# Mutating a minibinder against a DUF3284 protein

The target is a DUF3284 domain-containing protein from Erysipelotrichales.

Target sequence: MGKQLSFKHEFQYPVEDVYNVVKEQQLSFFQQYDHSIKELSKGIEIKKQMYTKTSNKEIPVKMCISELIDNQRMEVVTKYHEGDIVTTYLFENINGKTRMTYIEENHFNKAMNEMNFYFVSFLYKWMYNRNIKKRMRYIESLLGEVN

Starting binder: DDDEDEILLQKSLEQIHEDAKQFDQPAKNRIEQFFIKVKEEFPEVSELMENLLEVVKTAKSADELLSGIGSATKKYVEENN

Here is the predicted structure of the unmutated complex.
Amino acid sequence: MGKQLSFKHEFQYPVEDVYNVVKEQQLSFFQQYDHSIKELSKGIEIKKQMYTKTSNKEIPVKMCISELIDNQRMEVVTKYHEGDIVTTYLFENINGKTRMTYIEENHFNKAMNEMNFYFVSFLYKWMYNRNIKKRMRYIESLLGEVN
Amino acid sequence: DDDEDEILLQKSLEQIHEDAKQFDQPAKNRIEQFFIKVKEEFPEVSELMENLLEVVKTAKSADELLSGIGSATKKYVEENN
């Protein structure tokens, strides 16, 4: 059973602007691995290699757009041998502005479930919170540039 | 790369778990090196890493090490909430 973490951010921009910035960021990332991709749609997939310092190995990772509904939802599934991560962006129009909900669900293997609950939960939540704050600041900066 | 950080964290935690079970001096050294690196790179969790380093130094068995890591983390979370 996966653990779900959720974060909400209020952008002072229309939902279309926020959605388009987030989608273009995701597209640009996918294009680094497959230059033939011109736009995102449900089912678009890339393969990449992650490098680990601890094992000096490359880990094959596959990322797929599992859902894309304009101005409402983008869902990305990241799969590797020992688990997957489902990332969901939800966009809501709130009086002409945007509430974005960023949801992450992590389906790690059973070995992680055997480690001490407090240690694993703390480090994972800490990493998630740190990364989400950086991501929100970056999206805000992109919105400032286009508006 | 957002998901990459989390996958890398998972791999590091799996390695720490296996090293804790192995509990010989090289495995303990690898655990300490990980805690030291996190301590140096991320000041906001340095107090926890210092506590975890002490657990590694004083644990007398794999079970004591794993339990100690959990207990120190639980105490830290409770004191900083």
């Amino acid at each position: 059973m996966g653990k779900q973490l959720s974060f909400k951010h209020e952008f002072q921009y229309p939902v279309e602007d926020v959605y388009n910035v987030v989608k273009e960021q995701q597209l640009s990332f996918f294009q680094q691995y497959d230059h033939s991709i011109k736009e995102l749609s449900k089912g678009i997939e890339i393969k990449k290699q992650m490098y680990t310092k601890t094992s000096n190995k490359e880990i094959p990772v596959k990322m797929c757009i599992s859902e894309l509904i304009d101005n409402q939802r983008m869902e990305v599934v990241t799969k590797y041998h020992e688990g997957d991560i489902v990332t969901t962006y939800l966009f809501e129009n709130i009086n002409g502005k945007t509430r974005m909900t960023y949801i992450e669900e992590n389906h790690f293997n059973k070995a992680m479930n055997e480690m001490n609950f407090y240690f694993v939960s703390f480090l994972y939540k800490w990493m998630y919170n740190r990364n989400i704050k950086k991501r929100m600041r970056y999206i805000e900066s992109l919105l400032g540039e286009v508006n | 790369d957002d998901d990459e950080d989390e996958i890398l964290l998972q791999k590091s935690l799996e390695q720490i778990h296996e090293d804790a079970k192995q509990f010989d001096q090289p495995a303990k050294n690898r655990i300490e090196q990980f805690f030291i690196k996190v301590k140096e790179e991320f000041p906001e969790v340095s107090e926890l890493m210092e506590n975890l380093l002490e657990v590694v130094k004083t644990a007398k068995s794999a079970d004591e090490l794993l339990s100690g890591i959990g207990s120190a983390t639980k105490k830290y979370v409770e004191e900083n909430n």

All structures and outcomes here are computed rather than measured, so every effect on binding is a prediction.

## Trial 1: isoleucine 7 to valine

Ile7, in the binder's first helix, nestles against the target's Met50, Val61, Tyr80 and Ile85. Shortening it to valine is predicted to destabilize the complex, and the starting binder remains the parent sequence. The variant cannot be placed reliably on the target, so its contacts are unknown. Valine may be too small to fill this hydrophobic site.

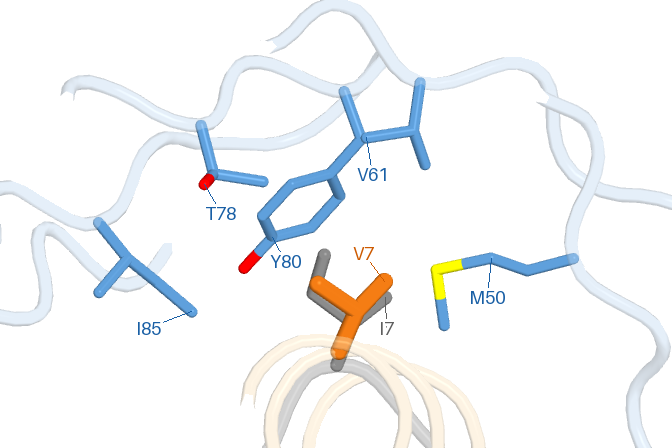
Isoleucine 7 to valine, with the old side chain gray, the new one orange, and target residues including Met50, Val61, Tyr80 and Ile85 blue. Each close-up shows one of several predicted models, with close polar atoms joined by dashes; a bond that most other predictions lack is treated as absent in the text.

## Trial 2: glutamate 4 to arginine and phenylalanine 35 to isoleucine

The binder's Glu4 forms a salt bridge with target Lys48 and touches Met50, while Phe35, in helix 2, meets target Phe119. Together, the mutations are predicted to destabilize the complex and are dropped. No dependable binding arrangement emerges. Repulsion from Lys48 or lost aromatic packing could be responsible, but the trial cannot separate them.

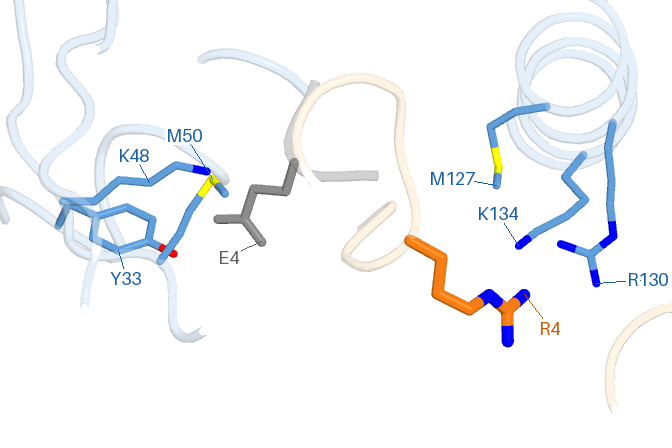
Glutamate 4 to arginine, overlaid on the parent's pose, with target Tyr33, Lys48 and Met50.

## Trial 3: valine 45 to arginine

Val45 lies in a binder loop, against the target's Phe122 and Trp126. Arginine here is predicted to destabilize the complex, so valine stays. The variant's position is uncertain, but a long, charged side chain plausibly suits this aromatic patch less well than a compact, nonpolar one.

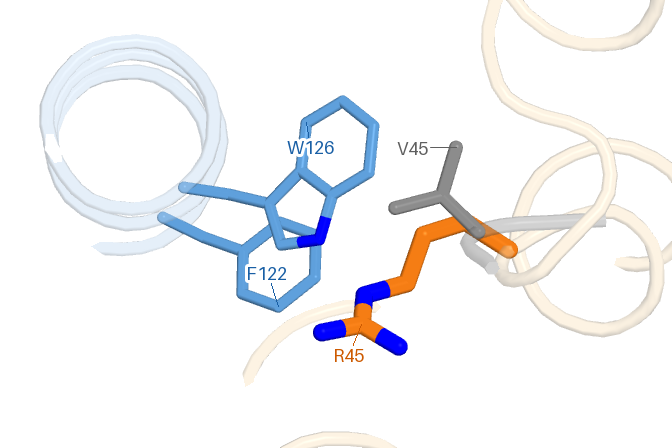
Valine 45 to arginine, beside target Phe122 and Trp126.

## Trial 4: glutamate 14 to lysine

In binder helix 1, Glu14 hydrogen bonds to target Asn109, touches Met112 and sits near the similarly charged Glu82. Lysine leaves predicted stability about the same and is not kept. It forms a salt bridge with Glu82 but gives up the other contacts, so gain and loss may cancel.

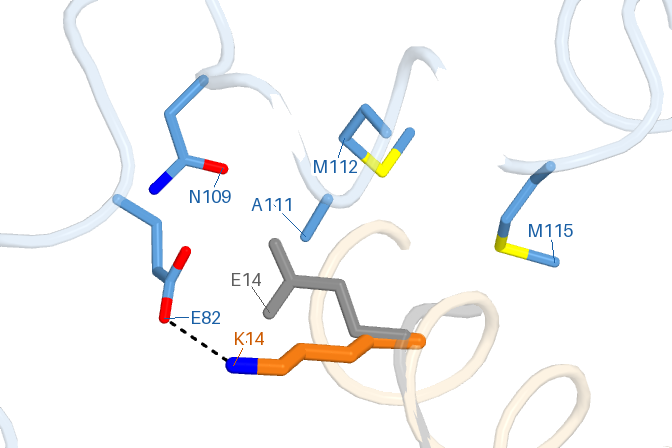
Glutamate 14 to lysine, with target Glu82, Asn109 and Met112.

## Trial 5: aspartate 3 to isoleucine and lysine 11 to isoleucine

The binder's Asp3 hydrogen bonds to target Thr78, close to the negative Glu104. Further along helix 1, Lys11 touches target Ile59 and pairs with Glu82. The double mutation is predicted to stabilize the complex and becomes the parent sequence.

Ile3 now rests against target Ile85 and Glu104, and Ile11 against Ile59 and Tyr80. Nonpolar packing on the target's strands and relief of charge repulsion probably outweigh the lost polar bonds, though neither mutation can be credited alone.

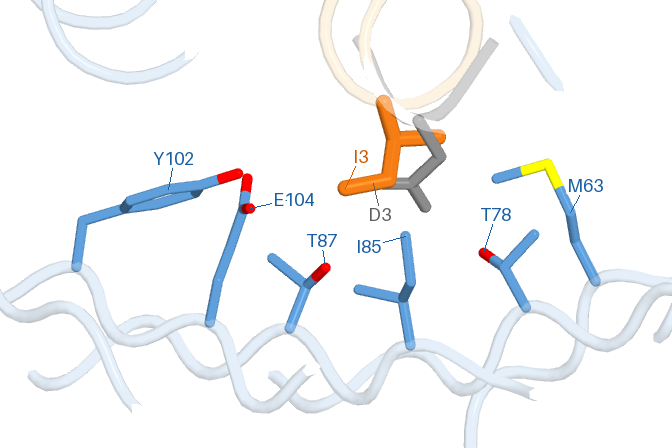
Aspartate 3 to isoleucine, with target Thr78, Ile85 and Glu104.

## Trial 6: leucine 13 to glutamate and lysine 37 to alanine

Leu13, in binder helix 1, sits among the target's Met112, Met115, Phe119 and Val120, while Lys37 in helix 2 only grazes target Lys53. This pair is predicted to destabilize the complex and is discarded. Glu13 keeps only Val120, and Ala37 has no lasting contact. Placing a charge in a hydrophobic patch is a likely cost, although alanine may contribute.

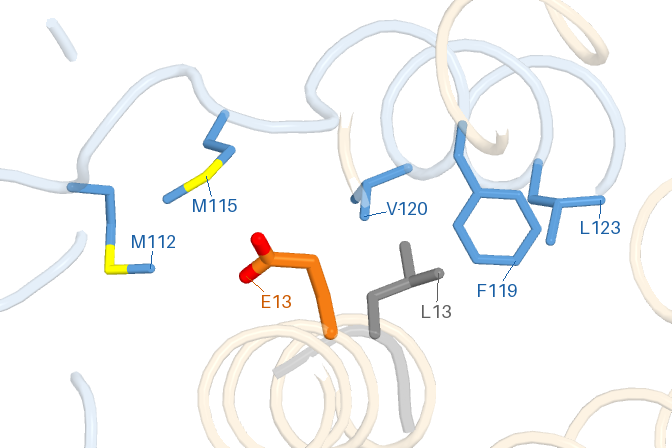
Leucine 13 to glutamate, with target Met112, Met115, Phe119 and Val120.

## Trial 7: leucine 66 to lysine

Leu66, in binder helix 4, just brushes target Asn116. With lysine, the complex is predicted to be about as stable, and the parent sequence stands. Lys66 hydrogen bonds to the backbone of target Glu114, which may be worth little at the interface's edge, where water competes.

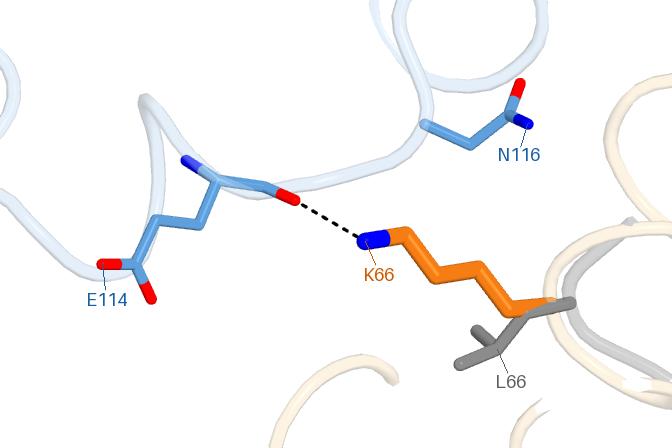
Leucine 66 to lysine, near target Glu114 and Asn116.

## Trial 8: glutamate 14 to histidine

The binder's Glu14 now lies against target Glu82, Asn109 and Met112, still hydrogen bonding to Asn109. Histidine is predicted to destabilize the complex and is set aside.

His14 touches target Glu82, Phe108 and Met112 and bonds to the Lys110 backbone, but the binder shifts, and its Asp2 loses a salt bridge to target Arg135. Since lysine gave up the Asn109 bond without a net penalty, this wider displacement seems the likelier cause.

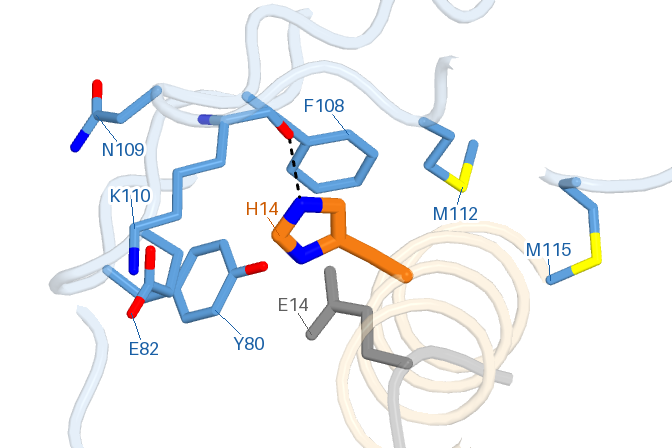
Glutamate 14 to histidine, with target Glu82, Phe108, Lys110 and Met112.

## Trial 9: isoleucine 11 to valine and glutamate 14 to lysine

Binder Ile11 contacts target Ile59 and Tyr80, and Glu14 contacts target Glu82, Asn109 and Met112. Changing both has little effect on predicted stability, so neither mutation is adopted. Val11 loses Tyr80, while Lys14 trades Asn109 for a salt bridge with Glu82. Better charge pairing may offset thinner packing.

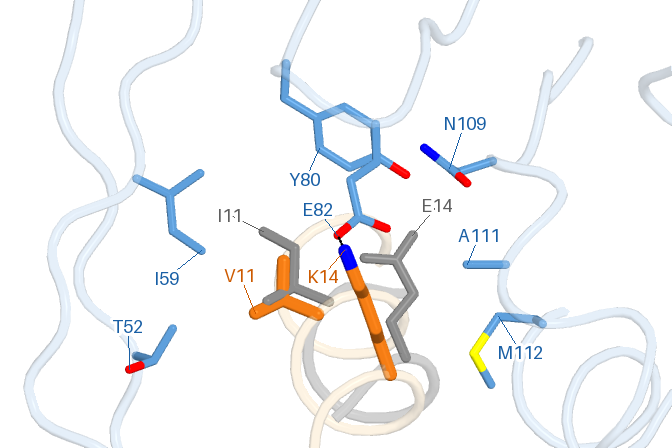
Isoleucine 11 to valine and glutamate 14 to lysine, with target Ile59, Tyr80 and Glu82.

## Trial 10: leucine 13 to tyrosine

The binder's Leu13 occupies the patch formed by target Met112, Met115, Phe119 and Val120. Tyrosine is predicted to destabilize the complex, so leucine remains. Tyr13 touches only target Asn116 and Val120, and binder Gln10 loses its hydrogen bond to target Tyr80. The bulky, polar-tipped ring apparently cannot reproduce leucine's fit.

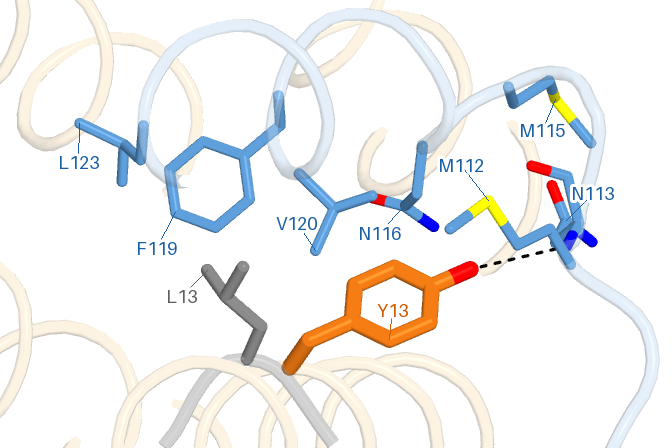
Leucine 13 to tyrosine, with target Met112, Asn116, Phe119 and Val120.

## Trial 11: glutamate 18 to arginine

Glu18, in binder helix 1, has only a glancing contact with target Ala111. Reversing its charge is predicted to leave stability essentially unchanged, and glutamate stays. Although binder Asp1 gains a salt bridge with target Arg135, Arg18 finds no consistent partner, suggesting a peripheral position.

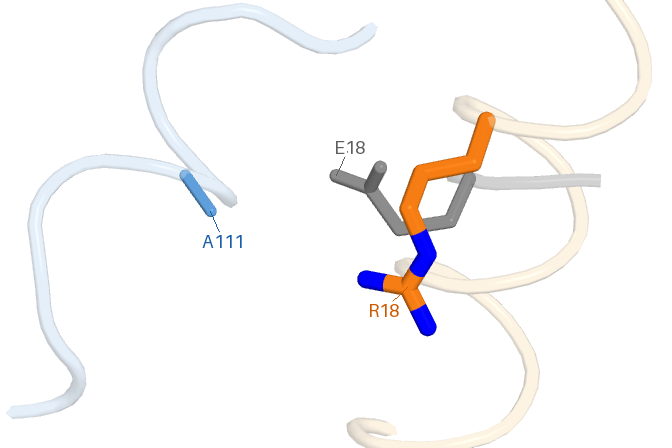
Glutamate 18 to arginine, near target Ala111.

## Trial 12: leucine 13 to histidine

Histidine replaces the binder's Leu13 amid target Met112, Met115, Phe119 and Val120. The mutation is predicted to destabilize the complex and is not retained. His13 touches target Met112, Asn116 and Val120, but like glutamate and tyrosine it loses Met115 and Phe119, and binder Gln10 again sheds contacts. The site seems to favor leucine's shape and nonpolar character.

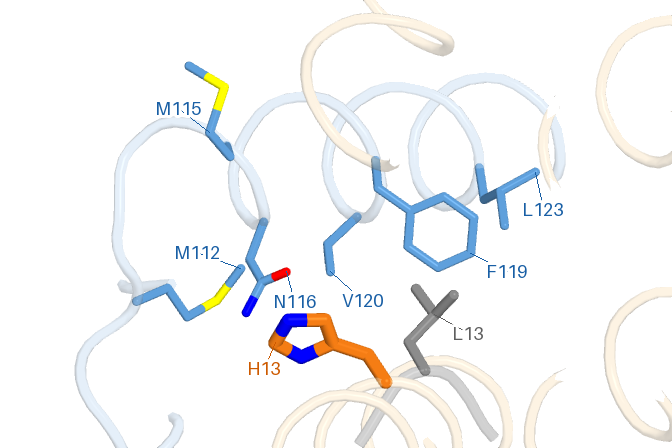
Leucine 13 to histidine, with target Met112, Met115, Asn116 and Phe119.

## Trial 13: aspartate 2 to glutamate

At the start of binder helix 1, Asp2 forms a salt bridge with target Arg135 and bonds through its backbone to Asn131. Predicted stability holds steady with glutamate, and the parent sequence is unchanged. Glu2 loses the salt bridge but keeps the backbone bond and touches both residues, suggesting that this bridge alone matters little.

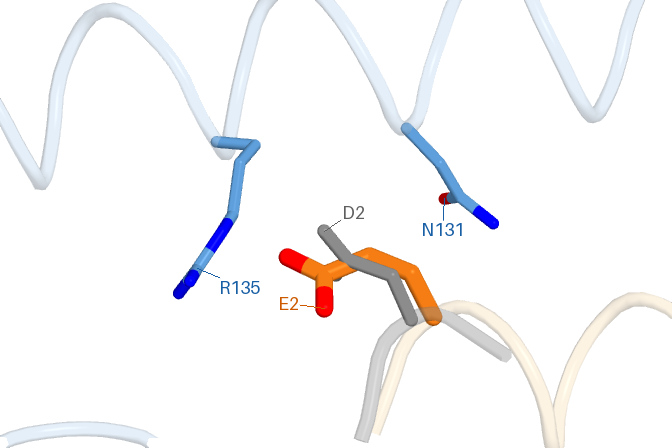
Aspartate 2 to glutamate, with target Asn131 and Arg135.

## Trial 14: glutamate 4 to aspartate

Glu4, in binder helix 1, pairs with target Lys48 and leans on Met50. The shorter aspartate is predicted to stabilize the complex and joins the parent sequence.

Asp4 keeps the same partners, so local contacts do not explain the gain. Small adjustments elsewhere may contribute: binder Gln15 reaches target Ser55 and binder Glu44 hydrogen bonds to target Trp126, although binder Ile7 loses target Ile85.

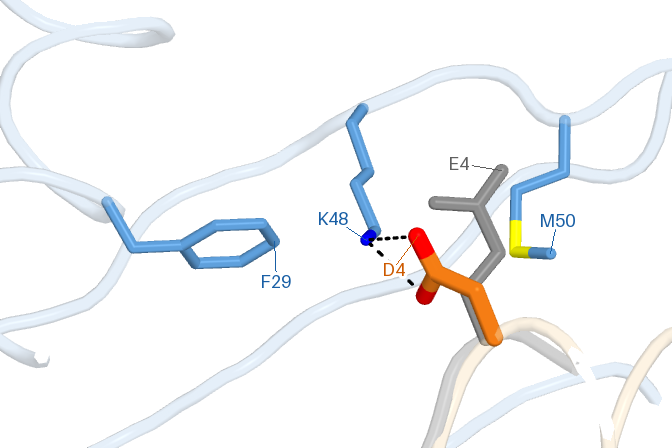
Glutamate 4 to aspartate, with target Phe29, Lys48 and Met50.

## Trial 15: glutamine 10 to phenylalanine

From the middle of binder helix 1, Gln10 hydrogen bonds to target Tyr80 and touches Phe108 and Met112. Phenylalanine is predicted to destabilize the complex severely and is rejected.

The ring meets target Ile85, Asn106, His107, Phe108 and Tyr124 as the binder moves. It cannot make glutamine's hydrogen bond, and accommodating its bulk probably disrupts more than the new packing repays.

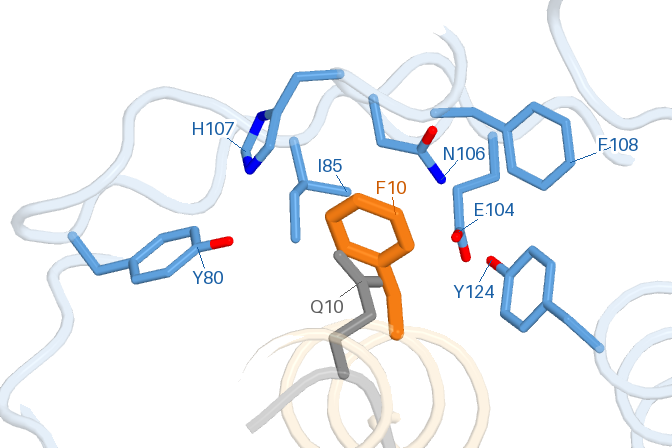
Glutamine 10 to phenylalanine, with target Tyr80, Asn106, Phe108 and Tyr124.

## Trial 16: leucine 9 to threonine

The binder's Leu9 presses against Leu123 and Met127 on a target helix. Threonine is predicted to destabilize the complex greatly, so leucine is kept. Thr9 scarcely reaches Met127, and neighboring Gln10 loses its bond to target Tyr80. A short, polar side chain likely leaves this hydrophobic surface poorly covered.

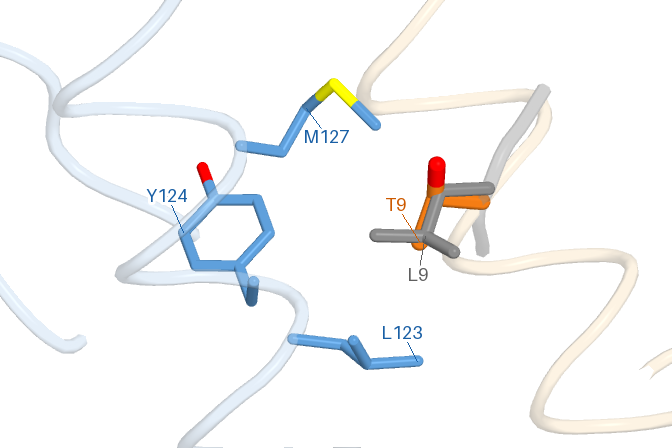
Leucine 9 to threonine, with target Leu123, Tyr124 and Met127.

## Trial 17: glutamate 6 to arginine

Glu6, in binder helix 1, touches target Tyr124 and sits near the negative Glu104. Switching to arginine is predicted to stabilize the complex, and the mutation is carried forward.

Arg6 forms a salt bridge with target Glu104, hydrogen bonds to Asn131 and lies along Tyr124, Met127 and Tyr128. It probably helps by turning repulsion into attraction while its long side chain adds packing.

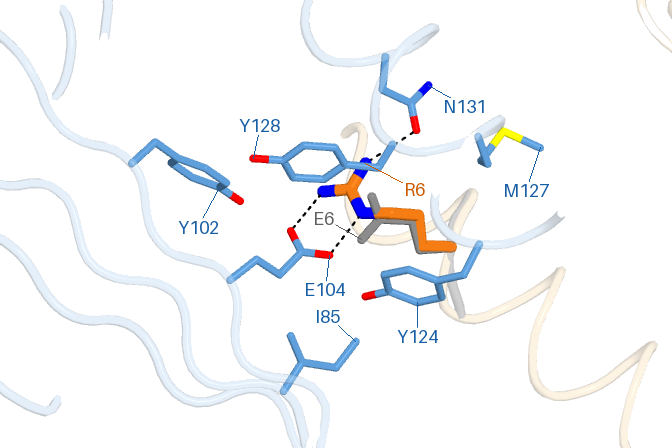
Glutamate 6 to arginine, with target Glu104, Tyr124, Met127, Tyr128 and Asn131.

## Trial 18: proline 43 to glycine and tyrosine 76 to tryptophan

Pro43, in a binder loop, makes no persistent target contact, while Tyr76 in helix 4 rests on target Phe122. The combination is predicted to destabilize the complex and is dropped. Gly43 also lacks a partner and Trp76 still meets Phe122, so these contacts offer little explanation. A floppier loop or a bulkier ring could be the cause.

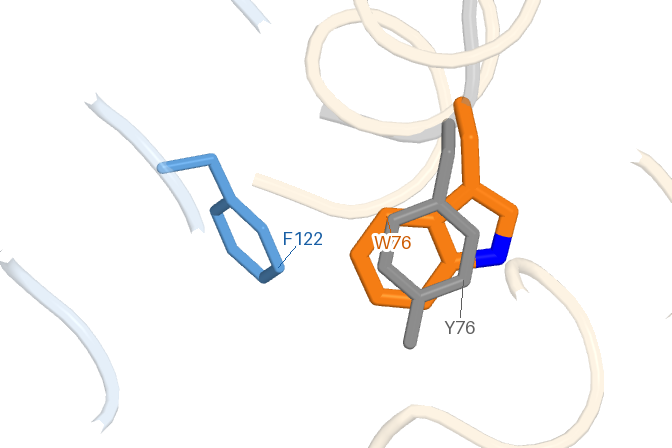
Tyrosine 76 to tryptophan, beside target Phe122.

## The final design

The best design comes from trial 17 and is predicted to form a far more stable complex than the starting binder. It carries aspartate 3 to isoleucine, glutamate 4 to aspartate, glutamate 6 to arginine and lysine 11 to isoleucine.

Final sequence: DDIDDRILLQISLEQIHEDAKQFDQPAKNRIEQFFIKVKEEFPEVSELMENLLEVVKTAKSADELLSGIGSATKKYVEENN

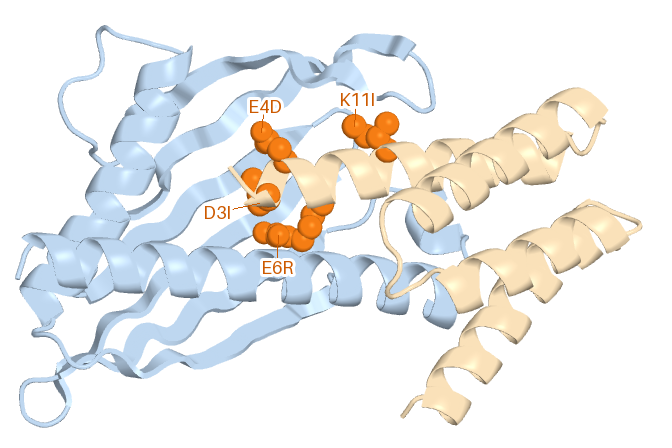
The final complex, with the target pale blue, the binder pale orange and the mutated side chains as orange spheres.

## What this target wants from a binder

The predictions favor a first helix with well-fitted aliphatic side chains: Ile7 against target Met50 and Tyr80, Leu9 against target Leu123 and Met127, and Leu13 against target Met112, Met115 and Phe119. Isoleucines at binder positions 3 and 11 are favored as a pair.

Among these, the models prefer polar residues matched to their partners: Asp4 for target Lys48, Arg6 for target Glu104, and Gln10 for target Tyr80. Beyond that helix, binder Phe35, Val45 and Tyr76 help cover the target's aromatic Phe119, Phe122 and Trp126, though only Val45 is tested alone.

The predictions argue against shrinking binder positions 7 or 9, placing phenylalanine at 10, using polar or charged residues at 13, or introducing histidine at 14 or arginine at 45. Positive charges at 14, 18 and 66 appear tolerated but bring no clear predicted gain.